# Substitutions in a minibinder against a PD-(D/E)XK nuclease domain-containing protein

The target was a PD-(D/E)XK nuclease domain-containing protein from Eubacteriales, possibly a single domain of the full protein. The site lay mostly on its helices, where a hydrophobic patch was bordered by polar and charged side chains.

Target sequence: MDKFDEMLQKEASLGYVYRLAKESERMLKATLEIDTSIMEEILEYAHNTETPILSYNNEVELSSIVNLVYLCVRDSYRVEREDKAGLGFVDFIFYPENPADTGIILELKVDHTADEAVQQIIDKKYSLRFSGKAGEKAKYTGEILAVGIGYNKKTKKHQCRVITLRKGTLY

Starting binder sequence: SNMSFEDLLQLNFVKAVKAHVAGDIPRTKKYVKIIKQLLKENKSRTGFALYVKKFVKDFEKAYQ

Co-folded model of the target and the binder:
């Protein structure tokens, strides 16, 4: 009885770790399926439950939520990130380890819309990171998704937008 | 390019989380030790770093 109660207390004190692992797998799946409602649900939960003391005054603080909700992405992606301190956005590029898998480009913006974040991905031409040099075969052949996440400091709500920048390349 | 502190922290944290979910306590302890050294060497106060510190505290309280 006492040893069983100790085991239950250990499991309960770390139960959020099991949830984090599950929710990060769910976030990646939702992103790949372009299910922005589920993505927004996961971001809302993570923000309100896991990081309620975070202030989203700058893009570095926003990147913390991405590190949590996309934790499992490192199982199958190489993550490249660039924080634009003082500019209100954070860039992530997820390069799939399997070149035929979907590539993901993610932009977060404070006090801007998800559509504005997606437009920045387009304007910065990040999709070219997945292209080969002239005359060479492209390493990455899969679909490329642009993920925009807007955070509103007044309403404390996240807005997600996902669009396809490039369909997969055959052959 | 070289991995940043945040990248190294996230990489080792995901390894610790996956080991813990698998019930592999010895492997979890290995990654917690690495995480503690990273946190000692960098006084980051990002929300992610604070979350990882919470995990280390909770894990060590439960499993020493």
């Amino acid at each position: 009885m006492d040893k069983f109660d100790e085991m239950l207390q250990k499991e309960a004190s770390l139960g959020y770790v099991y949830r984090l692992a599950k929710e990060s797998e769910r976030m990646l799946k939702a992103t790949l399926e372009i299910d922005t409602s589920i993505m927004e649900e996961i971001l809302e939960y993570a923000h309100n439950t896991e990081t309620p003391i975070l202030s989203y005054n700058n893009e570095v603080e926003l990147s913390s939520i991405v590190n949590l909700v996309y934790l499992c992405v490192r199982d199958s992606y190489r993550v490249e990130r660039e924080d634009k301190a003082g500019l209100g956005f954070v860039d992530f590029i997820f390069y799939p380890e399997n070149p035929a898998d979907t590539g993901i480009i993610l932009e977060l913006k404070v006090d801007h819309t998800a559509d504005e974040a997606v437009q920045q991905i387009i304007d910065k031409k990040y999709s070219l990171r997945f292209s080969g040099k002239a005359g060479e075969k492209a390493k990455y052949t899969g679909e490329i998704l642009a993920v925009g996440i807007g955070y509103n400091k007044k309403t404390k709500k996240h807005q997600c937008r996902v669009i396809t920048l490039r369909k997969g390349t055959l052959y | 390019s070289n991995m940043s502190f945040e990248d190294l922290l996230q990489l080792n944290f995901v390894k610790a989380v996956k080991a813990h979910v698998a019930g592999d306590i010895p492997r979890t302890k290995k990654y917690v030790k690495i995480i503690k050294q990273l946190l000692k060497e960098n006084k980051s106060r990002t929300g992610f770093a604070l979350y990882v510190k919470k995990f280390v505290k909770d894990f060590e309280k439960a499993y020493q």

The 64-residue binder approached the site with helices 1 and 3. All structures and changes in binding described here came from computation, not experiment. Every substitution was in the binder, and each mutant was compared with the baseline, the best design up to that point.

## The end of helix 3

The substitution p.Ala62Glu replaced an alanine that packed against target Lys10 and hydrogen-bonded to it through the backbone. Predicted binding was stronger, and the mutant became the baseline. The contacts did not explain the gain: the glutamate lay near the like charge of target Glu11, while binder Tyr51 lost a hydrogen bond to target Glu50 and binder Asp58 stopped packing on target Tyr16.

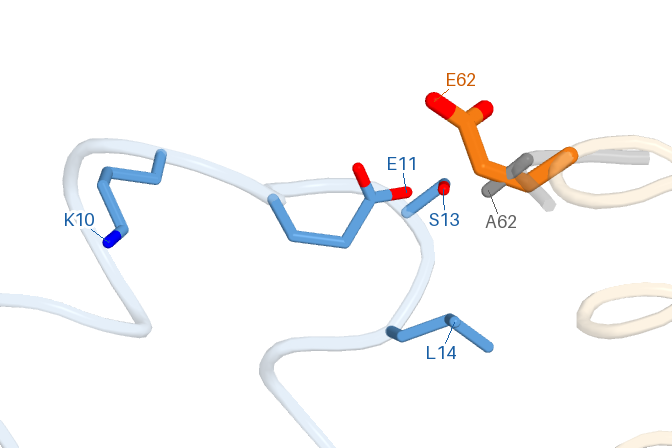
Position 62 in p.Ala62Glu with target Lys10, Glu11, Ser13 and Leu14; close-ups show the old side chain in gray, the new one in orange and target residues in blue. The close-ups each come from a single predicted structure, whose polar contacts are dashed; some don't hold up in repeat predictions, and the text doesn't count them.

With p.Glu62Arg, the charge beside target Glu11 was reversed. Predicted binding was essentially unchanged, and Glu62 stayed. The arginine only grazed target Leu14 and formed no salt bridge, suggesting that charge mattered little here.

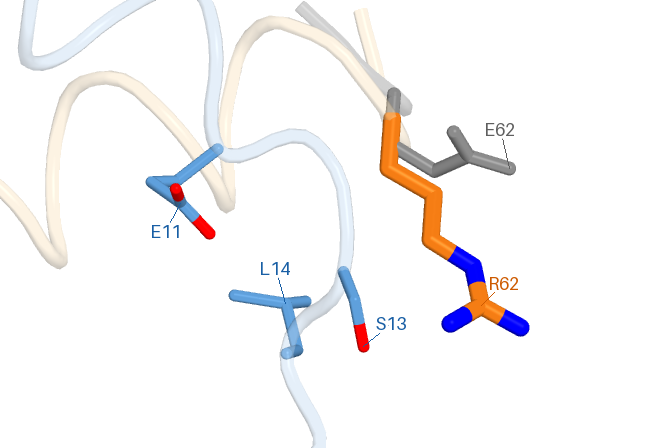
The p.Glu62Arg substitution beside target Glu11, Ser13 and Leu14.

## The central patch and its borders

In helix 1, p.Phe13Gly removed a ring that rested on target Leu20 and Leu71. Predicted binding was far weaker, and no reliable pose emerged. Glycine probably left a hole in the hydrophobic center of the interface, and its flexibility may also have loosened the helix.

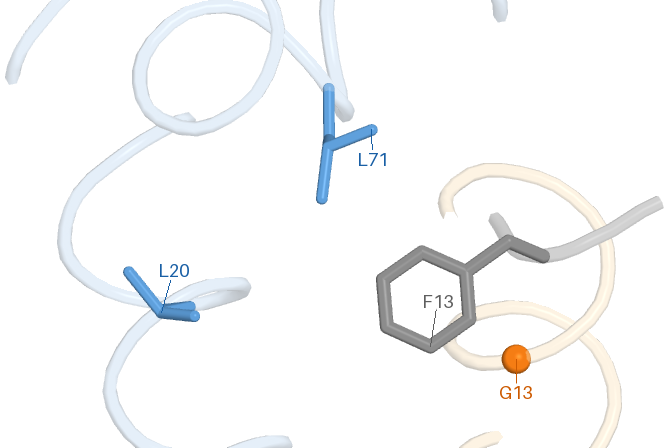
The p.Phe13Gly substitution with target Leu20 and Leu71.

The helix 3 aspartate exchanged in p.Asp58His had been hydrogen-bonded to target Tyr16. This mutant showed much weaker predicted binding and could not be placed on the target with confidence. A small carboxylate accepts hydrogen bonds well, and the bulkier imidazole may have been unable to take its place.

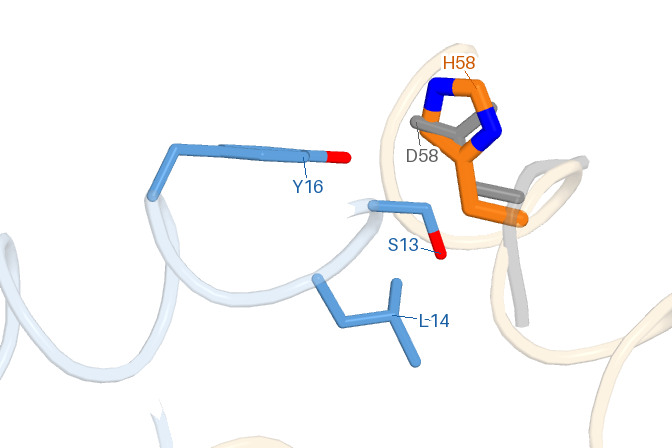
The p.Asp58His mutant laid onto the earlier design's pose, with target Ser13, Leu14 and Tyr16.

The substitution p.Val21Ile added one carbon to a helix 1 side chain that lay against target Tyr18. It made no appreciable difference to predicted binding and was not kept. Isoleucine held that contact and also reached target Phe4, so there appeared to be room at this edge but little to gain from filling it.

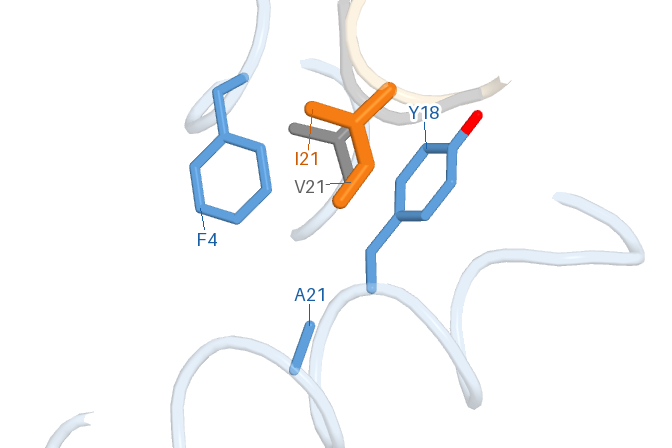
The p.Val21Ile substitution among target Phe4, Tyr18 and Ala21.

In p.Tyr51Met, methionine replaced a helix 3 tyrosine that spanned target Tyr16, Leu20, Glu50, Ile53 and Leu68. Binding was predicted to be weaker. Of those partners, methionine retained only Tyr16 and Leu68, although binder Asp58 picked up a contact with target Leu14. A slender, flexible chain probably could not cover the surface as the broad ring had.

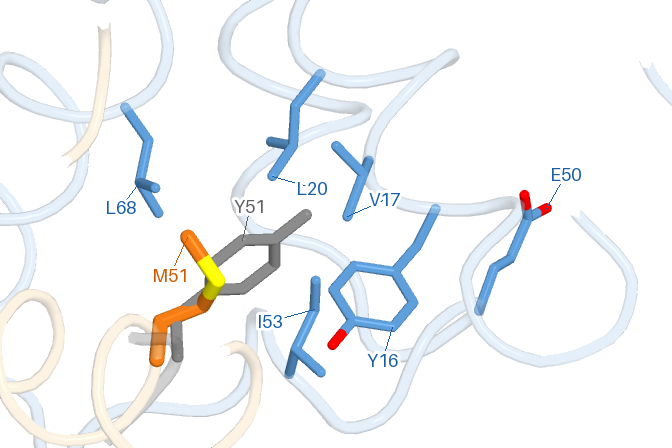
The p.Tyr51Met substitution with target Tyr16, Val17, Leu20, Glu50, Ile53 and Leu68.

## Around target Arg74, Asp75 and Ser64

The substitution p.Asp7Pro altered a helix 1 residue that packed on target Arg74 and formed a salt bridge with it. The result was far weaker predicted binding, without a dependable model of the complex. Proline has no charge to pair with arginine and no backbone NH to support a helix; either deficit could have been responsible.

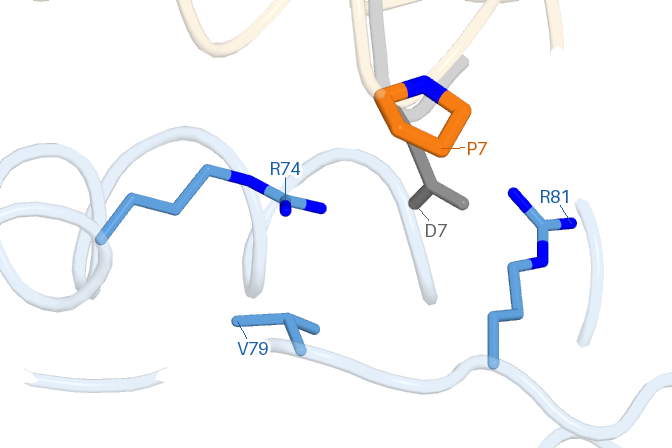
The p.Asp7Pro substitution near target Arg74, Val79 and Arg81.

Farther along helix 1, p.Lys18Glu inverted the charge of a lysine that formed salt bridges with target Glu25 and Asp75 and touched target Cys72. Predicted binding weakened. The glutamate sat near Asp75, so repulsion had probably replaced attraction. Binder Tyr51 regained its hydrogen bond to target Glu50, but this did not make up the difference.

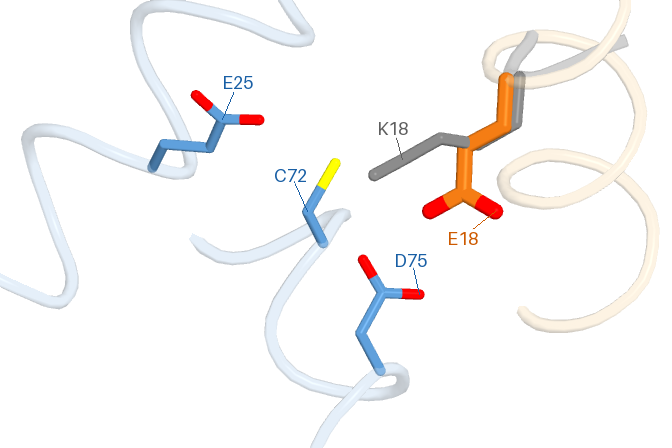
The p.Lys18Glu substitution with target Glu25, Cys72 and Asp75.

In helix 3, p.Gly47Val introduced a side chain where the glycine backbone had hydrogen-bonded to target Glu61 and Ser64. Weaker binding was predicted for this mutant. Valine packed on target Ile53 and Ser64, but the backbone bonds at this position disappeared. Its branched side chain probably prevented the close approach that glycine allowed.

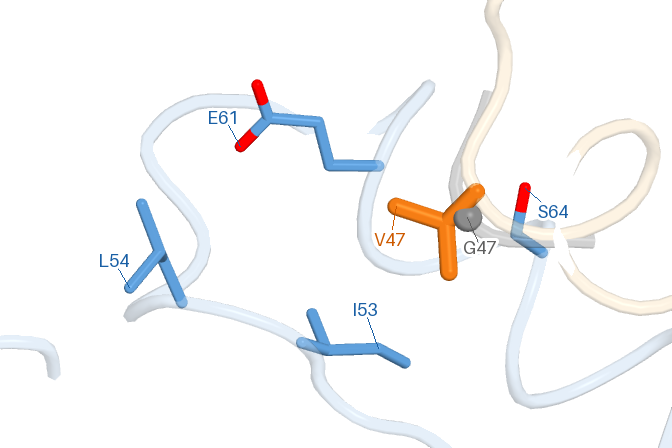
The p.Gly47Val substitution among target Ile53, Leu54, Glu61 and Ser64.

The substitution p.Val14Ser placed a small polar residue in helix 1, where valine had packed on target Leu71 and Cys72. Predicted binding became stronger, and this mutant was adopted as the baseline, with Glu62 retained. Serine hydrogen-bonded to the backbone of target Leu71 and packed on both Leu71 and target Arg74. The hydroxyl probably satisfied a backbone group that valine could only cover.

Other contacts shifted as well. Binder Glu62 and Tyr63 gained packing on target Lys10, whereas binder Lys18 lost its salt bridge to target Glu25 and binder His20 parted from target Leu14.

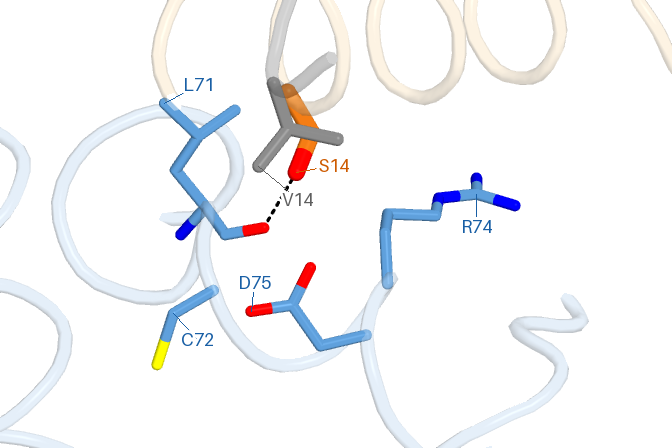
The p.Val14Ser substitution with target Leu71, Cys72, Arg74 and Asp75.

## The flanks of the interface

The hydrogen bond from binder Asp58 to target Tyr16 was again involved in p.Asp58Pro. Predicted binding was weaker than for the baseline. Proline packed on target Glu11 and Leu14 instead, and its neighbors rearranged: binder Lys54 and Phe55 met target Ala12, binder Tyr51 left target Tyr16, and binder Glu62 left target Lys10 and Ser13. Proline may have distorted helix 3. Together with the histidine result, this suggested that aspartate was particularly suited to the position.

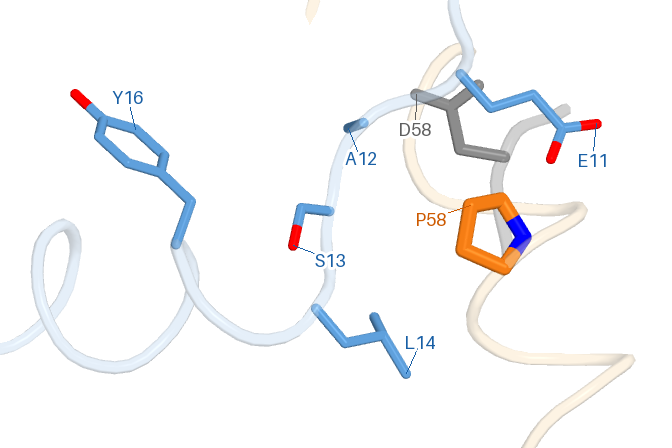
The p.Asp58Pro substitution beside target Glu11, Ala12, Ser13, Leu14 and Tyr16.

In helix 1, p.Leu11Ile moved the branch point of a side chain that leaned on target Arg74. Predicted binding held level, and leucine was retained. Isoleucine made the same contact, as might be expected if the aliphatic part of the arginine needed only a nonpolar neighbor.

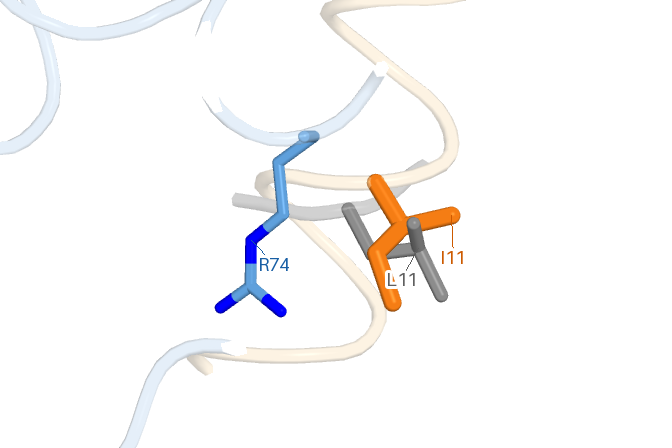
The p.Leu11Ile substitution next to target Arg74.

The same leucine, resting on target Arg74, was shortened in p.Leu11Val. Again predicted binding hardly moved, and the baseline stood. Valine still reached the arginine, and binder His20 recovered its contact with target Leu14. The exact size and branching at position 11 seemed unimportant among these aliphatic residues.

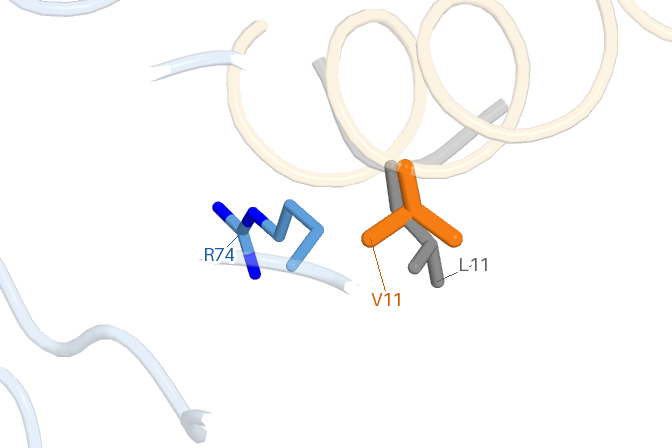
The p.Leu11Val substitution next to target Arg74.

The substitution p.Glu62Ala restored the starting residue in place of a glutamate that by now packed on target Lys10 and Leu14 and hydrogen-bonded to target Ser13. The mutant and the baseline were about equal in predicted binding, so Glu62 remained. Alanine resumed its packing and backbone hydrogen bond with target Lys10, and binder Phe55 gained a contact with target Leu14. The earlier advantage of glutamate was thus not evident with Ser14 in the binder, perhaps because the two sets of contacts were of similar value.

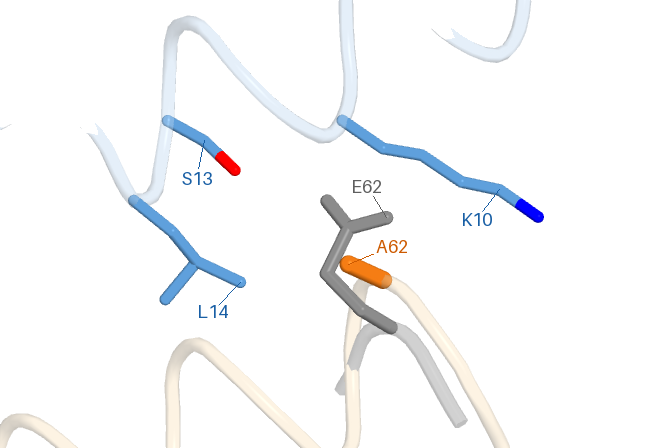
The p.Glu62Ala substitution with target Lys10, Ser13 and Leu14.

At the adjacent position, p.Tyr63Trp enlarged a ring that lay on target Lys10 and Leu14. No clear change in predicted binding followed, and the substitution was set aside. Tryptophan made no persistent contact with the target, while binder His20 and Asp58 both came to pack on target Leu14. Either the tyrosine had contributed little or these contacts compensated for it.

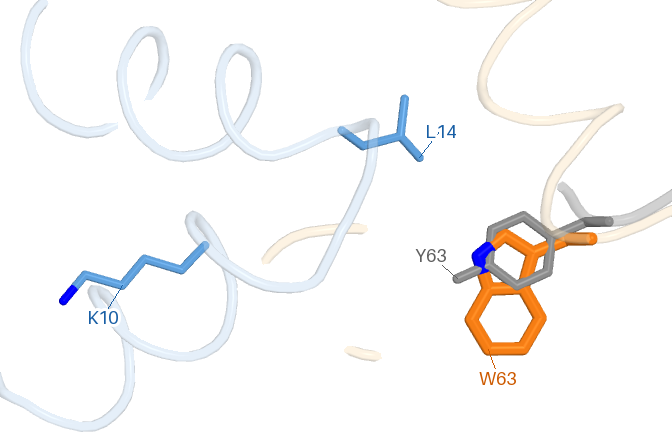
The p.Tyr63Trp substitution with target Lys10 and Leu14.

In p.Glu62Ser, a short hydroxyl side chain replaced the glutamate that touched target Lys10, Ser13 and Leu14. Predicted binding was comparable to that of the baseline, which was kept. Serine preserved the hydrogen bond to Ser13 and the packing on Lys10, and added a backbone hydrogen bond to Lys10. As with arginine and alanine, the result pointed to a tolerant peripheral position.

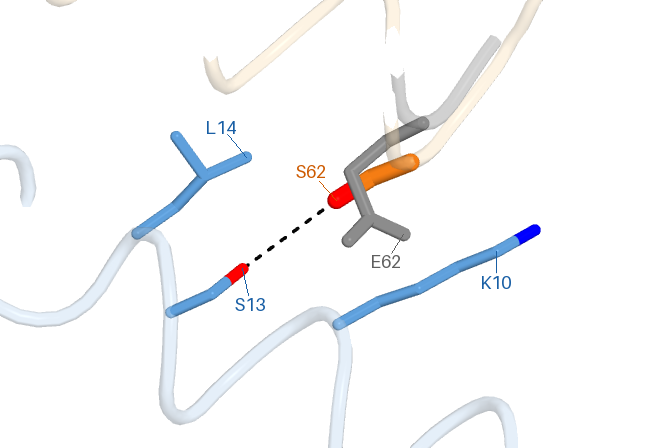
The p.Glu62Ser substitution with target Lys10, Ser13 and Leu14.

## The interface as a whole

The best design was p.Val14Ser+p.Ala62Glu. Its predicted binding was far stronger than that of the starting binder, and its interface was modelled with confidence.

Final binder sequence: SNMSFEDLLQLNFSKAVKAHVAGDIPRTKKYVKIIKQLLKENKSRTGFALYVKKFVKDFEKEYQ

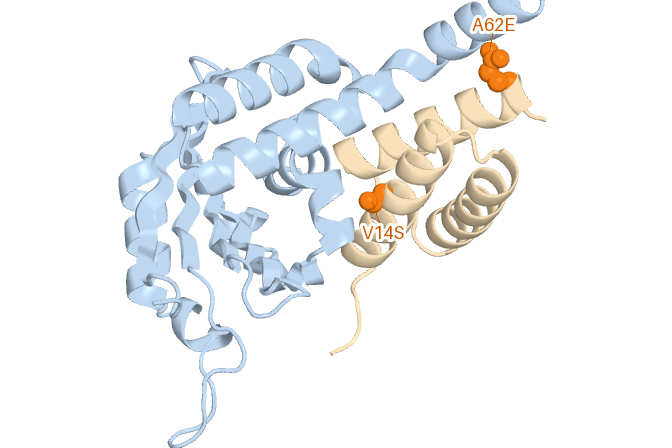
The whole final complex, with the target in pale blue, the binder in pale orange and the side chains that differ from the start as orange spheres.

The predictions favored an aromatic core, with binder Phe13 on target Leu20 and Leu71, and binder Tyr51 across target Tyr16, Leu20, Ile53 and Leu68. Binder Phe48 and Val17 extended this packing, and binder Gln10 hydrogen-bonded to target Asn67 and Arg74, but none of these three was varied.

Around the core, the predictions favored closely fitted polar contacts: binder Asp7 paired with target Arg74, binder Ser14 bonded to the backbone of target Leu71, and binder Asp58 bonded to target Tyr16. Glycine at binder position 47 appeared to let the backbone reach target Ser64. Lysine was preferred to glutamate at binder position 18, near target Asp75, although it made no steady contact in the final model. Binder positions 11 and 21 accepted the other aliphatic residues tried, position 63 accepted tryptophan, and position 62 tolerated varied sizes and charges.

The changes to avoid, according to the predictions, were removal of the ring at binder position 13 or 51, a branched side chain at 47, a negative charge at 18, histidine at 58, and proline at 7 or 58.